Target, an anti-sigma factor antagonist from Bacillota: MSFQIEKFIEDKKVRIVPVGDLDIVNSKGFKDEVLKLMDENQEILIDGEKLDYMDSTGLGVLISLYKKAKSTNSKLRLTKLKPNIYKLLDITGLNNVFEII

Starting binder, a nanobody: QVQLVETGGGLVQAGGSLRLSCAASGNNSNPNIMGWFRQAPGKQRELVAAIVRSDVELYADSVKGRFTISRDNTKGSVYLQMNSLKPEDTAVYYCAAFAINPRNDIKTYWGRGTQVTVSS

The site is mostly helical, with a hydrophobic patch formed by the target's Leu59, Ile63, Leu88, Ile91, Leu94 and Val97. Around it lie Tyr53 and polar residues such as Ser56, Lys67 and Asn84. Numbering runs sequentially along each chain, not by an antibody scheme. All structures, and the effect of every mutation, are computed rather than measured.

## Variant 1: positions 53 and 98

Arg53 to Gly in CDR2 is paired with Phe98 to Leu in CDR3. The arginine grazes the target's Ser56 and Thr57, and the phenylalanine rests on its Ile91 and Thr92. Predicted affinity falls. The variant has no reliable placement, so its contacts cannot be read, and either mutation could be responsible.

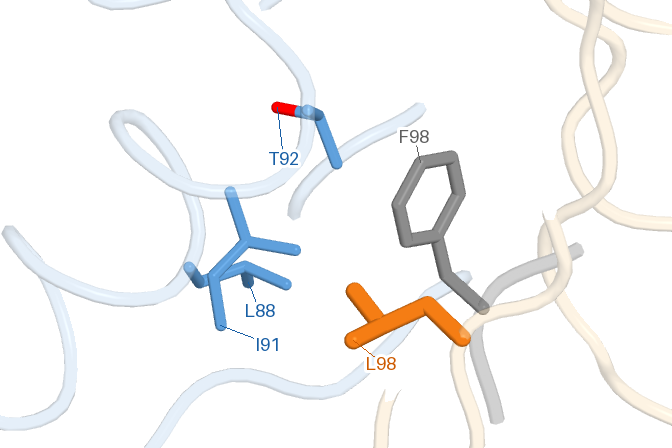
Phe98 to Leu near the target's Leu88, Ile91 and Thr92, with the old side chain gray, the new one orange and target residues blue. Only one of the repeated predictions is pictured each time, with dashes for its possible hydrogen bonds; the text goes by what most predictions agree on, which may be fewer bonds.

## Variant 2: positions 58 and 101

The mutations are Leu58 to Thr in CDR2 and Asn101 to Leu in CDR3. Leu58 lies against the target's Ile63, Tyr66, Leu94 and Val97, while Asn101 hydrogen-bonds to its Tyr53 through the backbone. This is a better predicted binder and becomes the parent sequence. Thr58 hydrogen-bonds to the backbone of target Thr92 and meets Gly93 and Leu94, whereas Leu101 only brushes Tyr53. Contacts shift elsewhere too, suggesting that the nanobody reseats, but neither mutation can be credited alone.

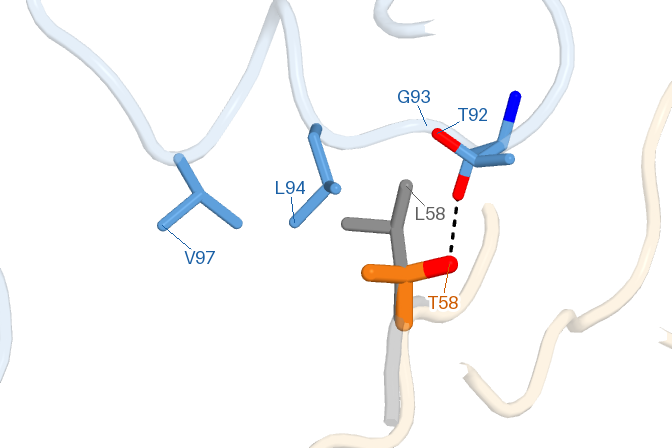
Leu58 to Thr near target Thr92, Gly93, Leu94 and Val97, with the old binder overlaid on the new pose.

## Variant 3: position 105

Asp105 to Phe alters a CDR3 residue that hardly reaches the target's Asn84. Predicted affinity is essentially unchanged, and the parent sequence stays. The ring is just as peripheral, so it probably has little surface to bury.

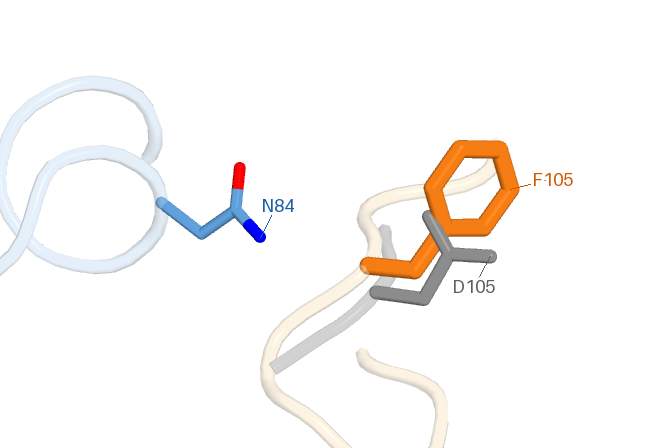
Asp105 to Phe beside target Asn84.

## Variant 4: position 58

Thr58 to Ala removes the hydroxyl that bonds to the backbone of target Thr92, along with some of the bulk beside Gly93 and Leu94. Predicted affinity rises sharply, making this the parent sequence. Ala58 sits against target Ile63 and Val97. The binder's Ile33 now reaches target Leu59, and its framework residues Phe37 and Leu47 meet Thr92 and Gly93. A small nonpolar side chain probably lets the surfaces settle together, outweighing the lost hydrogen bond.

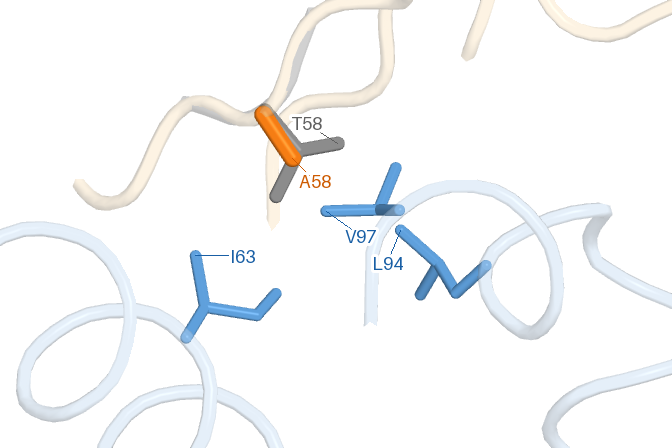
Thr58 to Ala near target Ile63, Leu94 and Val97, with the old binder overlaid on the new pose.

## Variant 5: position 33

Ile33 to Val shortens the CDR1 side chain that rests on target Leu59. The result is a much poorer predicted binder. Valine only skims Leu59 and Thr92, and the binder's Arg53 loses its hold on target Ser56 and Thr57. The missing carbon may leave a gap in the hydrophobic packing.

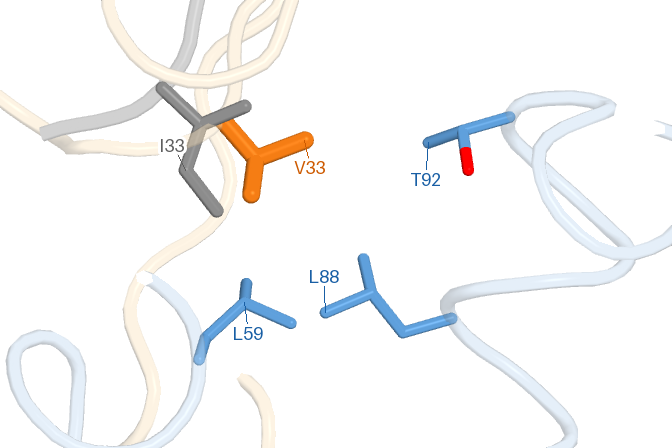
Ile33 to Val near target Leu59, Leu88 and Thr92.

## Variant 6: positions 33 and 103

Ile33 to Leu comes with Arg103 to Lys in CDR3. The isoleucine contacts target Leu59, and the arginine grazes target Tyr53. Predicted affinity drops steeply. Leu33 touches Leu59 and Thr92 and Lys103 stays marginal, but the binder's Asn32, Val52 and Arg53 all lose packing against target Ser56. Altered branching at position 33 may displace these neighbors, though the two mutations are not separated.

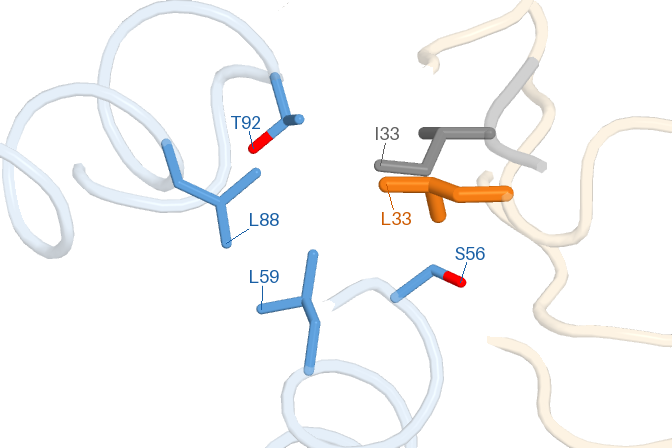
Ile33 to Leu near target Ser56, Leu59, Leu88 and Thr92.

## Variant 7: position 33

Ile33 to Tyr puts an aromatic ring where isoleucine meets target Leu59. Predicted affinity falls a long way. Tyrosine reaches Leu59, Thr92 and Leu94 and hydrogen-bonds to the Thr92 backbone. However, the binder's Asn32, Leu47 and Ala58 come away from target Ser56, Leu94 and Val97, respectively. The ring may prop the surfaces apart, and the three substitutions together suggest that this position needs isoleucine's particular size and shape.

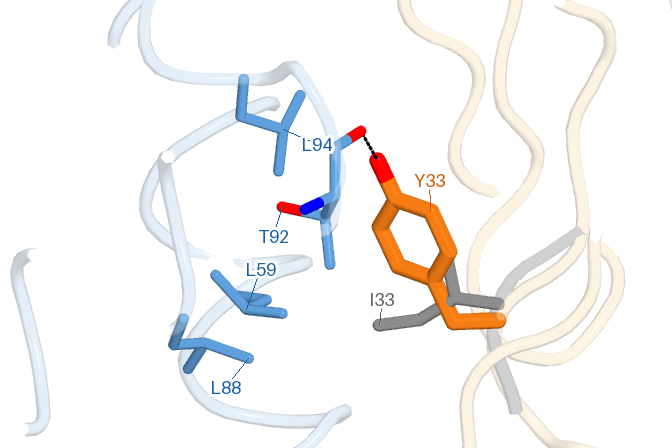
Ile33 to Tyr near target Leu59, Leu88, Thr92 and Leu94.

## Variant 8: position 101

Leu101 to Asp places a charge on a residue that only brushes target Tyr53. This variant is a far poorer predicted binder. Aspartate makes no lasting contact, the binder's Arg53 and Ile100 slip off target Ser56, and Arg53 loses its hydrogen bond to Thr57. Repulsion from the target's Asp52 or Asp55 is conceivable, but the contacts do not establish it.

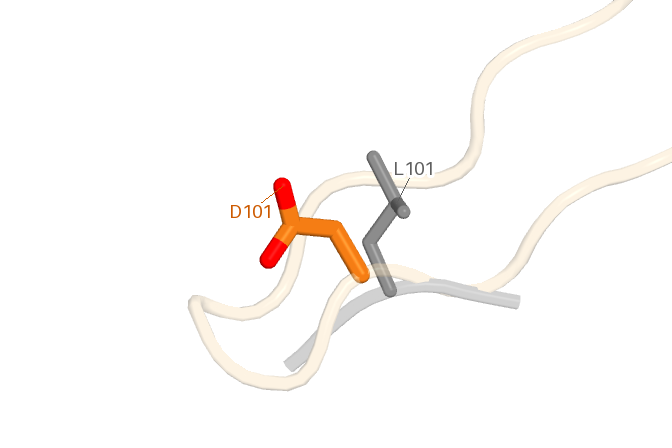
Leu101 to Asp, with no target residue near enough to draw.

## Variant 9: position 100

Ile100 to Leu rearranges a CDR3 side chain lying against target Asp55, Ser56 and Leu88. Predicted affinity falls substantially. Leucine keeps Asp55 and Leu88 but misses Ssr56's side of the site. With size and hydrophobicity preserved, the cost probably comes from the position of the branch.

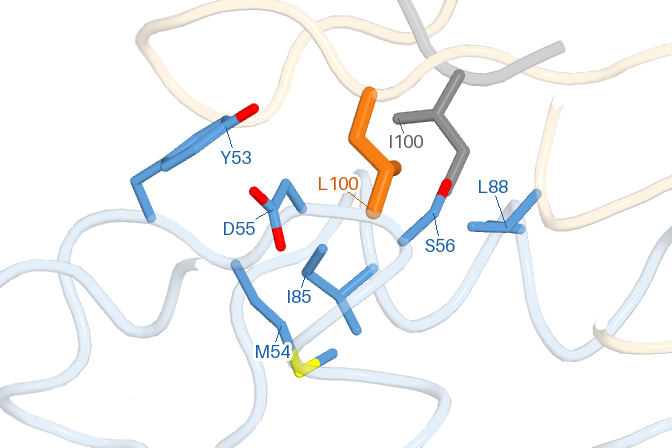
Ile100 to Leu among target Tyr53, Met54, Asp55, Ser56, Ile85 and Leu88.

## Variant 10: position 52

Val52 to Thr swaps a methyl for a hydroxyl where CDR2 presses on target Ser56 and Ile63. Predicted affinity is much lower. No dependable complex emerges, so the reason is uncertain, but burying a hydroxyl against a largely nonpolar surface could be costly.

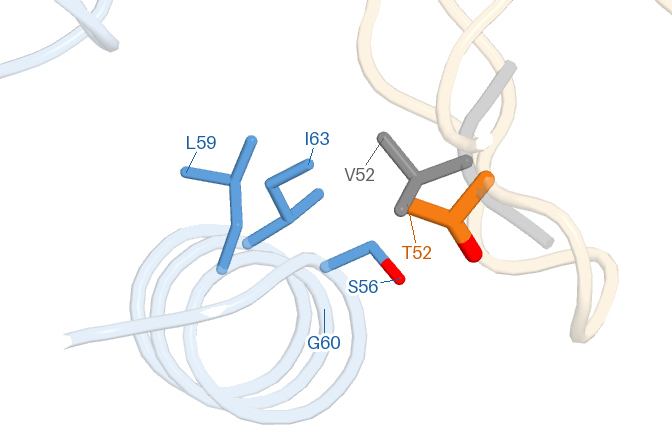
Val52 to Thr near target Ser56, Leu59, Gly60 and Ile63.

## Variant 11: position 59

Tyr59 to Ile changes a CDR2 residue with only a glancing contact to target Val97. The variant is a much poorer predicted binder. Its placement is uncertain, and so slight a contact does not explain the loss. The tyrosine may instead support the nanobody's own structure.

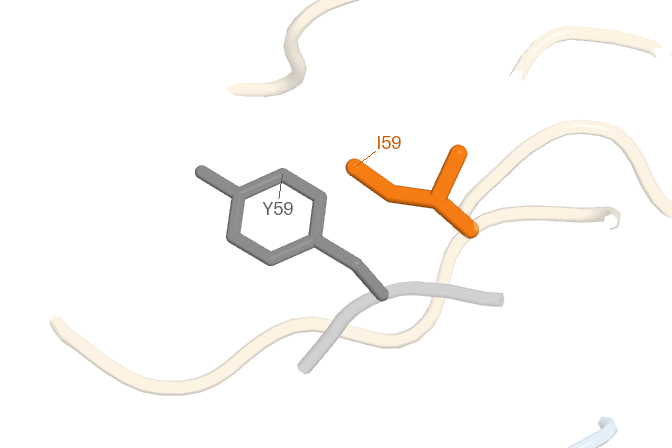
Tyr59 to Ile, with no target residue within drawing range.

## Variant 12: positions 57 and 98

Glu57 to Gly in CDR2 accompanies Phe98 to Leu. The backbone of Glu57 hydrogen-bonds to target Lys67, and Phe98 covers target Ile91 and Thr92. Predicted affinity falls sharply. Again no trustworthy pose is found. Glycine could loosen CDR2, or leucine could cover less of the target's helix. Both variants carrying Leu98 fare poorly, but each also introduces a glycine.

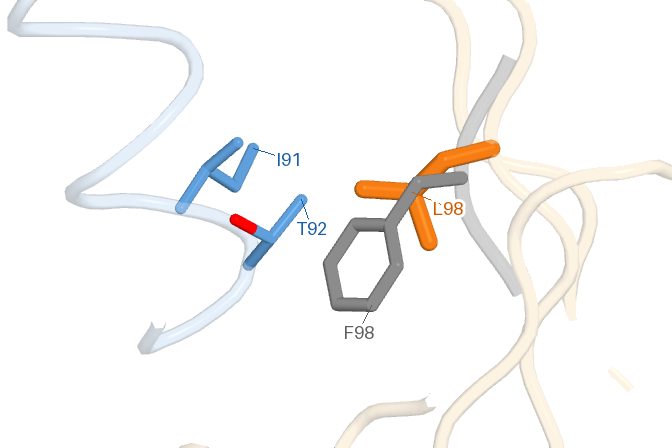
Phe98 to Leu beside target Ile91 and Thr92.

## Variant 13: position 104

Asn104 to Ser trims a CDR3 residue that touches target Tyr53 and Asn84 and hydrogen-bonds to Asn84 and the Met54 backbone. Predicted affinity holds about level, and the parent sequence is retained. Serine keeps only the interactions with Asn84, which may be enough here. The binder's Ile100 also loses target Ser56, so that loss alone is unlikely to explain variant 9.

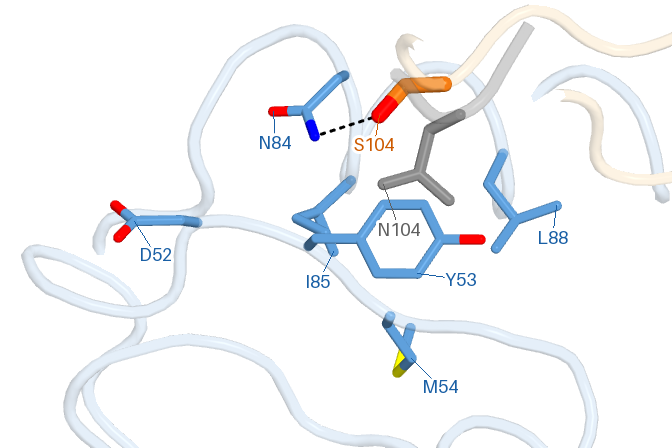
Asn104 to Ser among target Asp52, Tyr53, Met54, Asn84, Ile85 and Leu88.

## Variant 14: position 103

Arg103 to Gly removes a side chain that scarcely meets target Tyr53. There is no appreciable change in predicted affinity, and the mutation is not kept. Glycine sits loosely near Tyr53 and Asn84, suggesting that the arginine's charge contributes little.

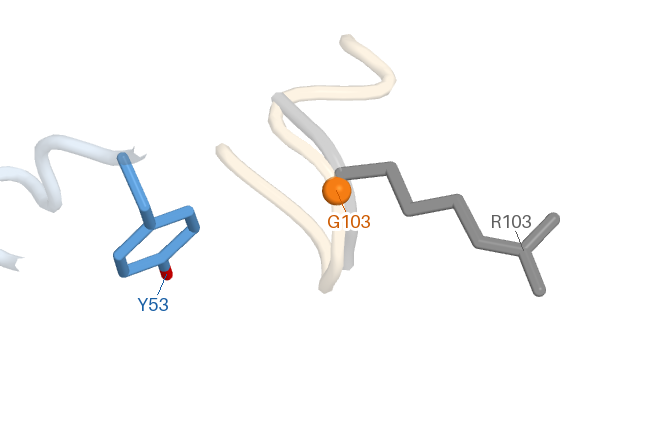
Arg103 to Gly beside target Tyr53.

## Variant 15: position 103

Arg103 to Val puts a branched side chain at the same light contact with target Tyr53. This is a poorer predicted binder. Valine has no persistent target contact. Since glycine is tolerated, the likelier cause is valine's restriction of the loop backbone rather than the loss of arginine.

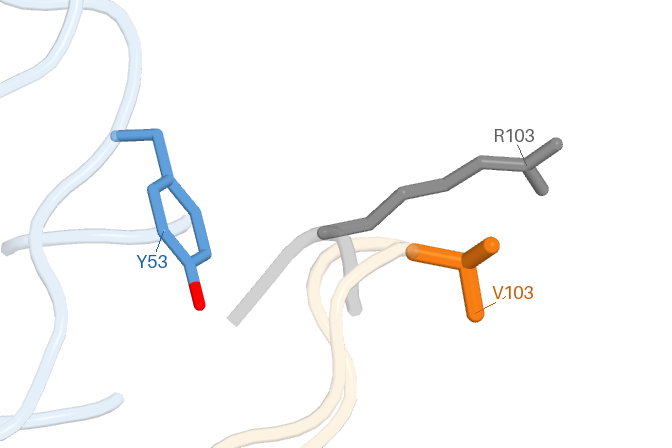
Arg103 to Val beside target Tyr53.

## Variant 16: position 32

Asn32 to Asp adds a negative charge to a CDR1 residue resting on target Ser56. Predicted affinity rises, and the variant becomes the parent sequence. Aspartate keeps the packing and adds a hydrogen bond to Ser56, probably because a carboxylate is a stronger acceptor than an amide.

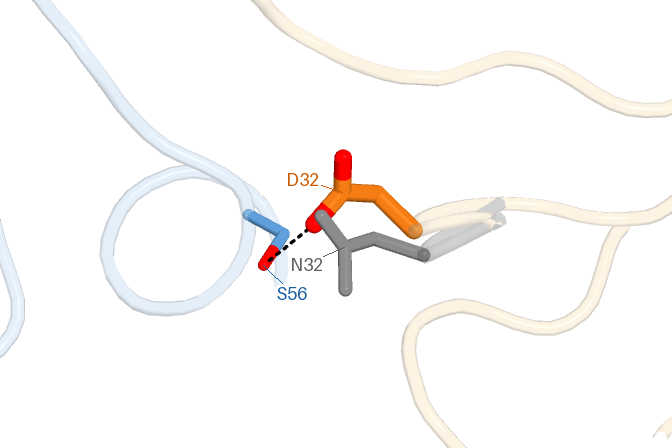
Asn32 to Asp beside target Ser56.

## What the target wants

Variant 16 is the best design overall, carrying Asn32 to Asp, Leu58 to Ala and Asn101 to Leu. It is a far better predicted binder than the start, with a confidently modelled interface.

Final sequence: QVQLVETGGGLVQAGGSLRLSCAASGNNSNPDIMGWFRQAPGKQRELVAAIVRSDVEAYADSVKGRFTISRDNTKGSVYLQMNSLKPEDTAVYYCAAFAILPRNDIKTYWGRGTQVTVSS

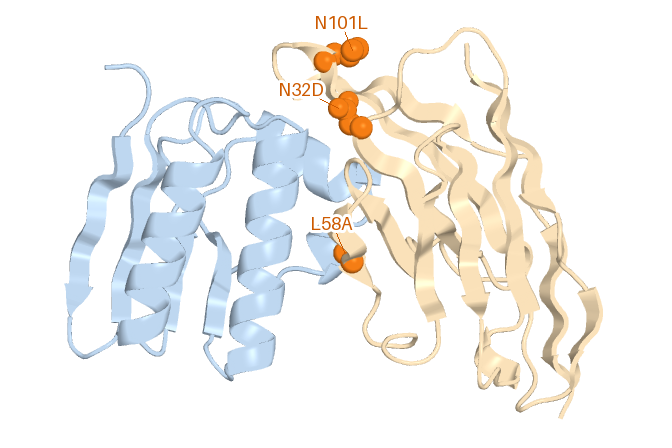
The final complex, with the target pale blue, the binder pale orange and side chains that differ from the start as orange spheres.

The predictions favor closely fitted nonpolar side chains on the binder: Ile33 against target Leu59, Val52 against Leu59 and Ile63, a small Ala58 against Ile63 and Val97, and Ile100 against Leu88. Phe98 on target Ile91 and Thr92 appears worth keeping, though it is never tested alone. Binder Phe37, Leu47, Val56 and Ile106 extend this surface but are not varied.

Among polar contacts, the predictions favor an aspartate at binder position 32 to bond with target Ser56, and accept either asparagine or serine at 104 beside target Asn84. Position 105 tolerates a large change, and 103 tolerates glycine.

They argue against resizing Ile33, rebranching Ile100, placing threonine at 52 or 58, or introducing isoleucine at 59, aspartate at 101 or valine at 103. Across these variants, the fit of the whole surface seems to matter more than the contacts any single residue gains.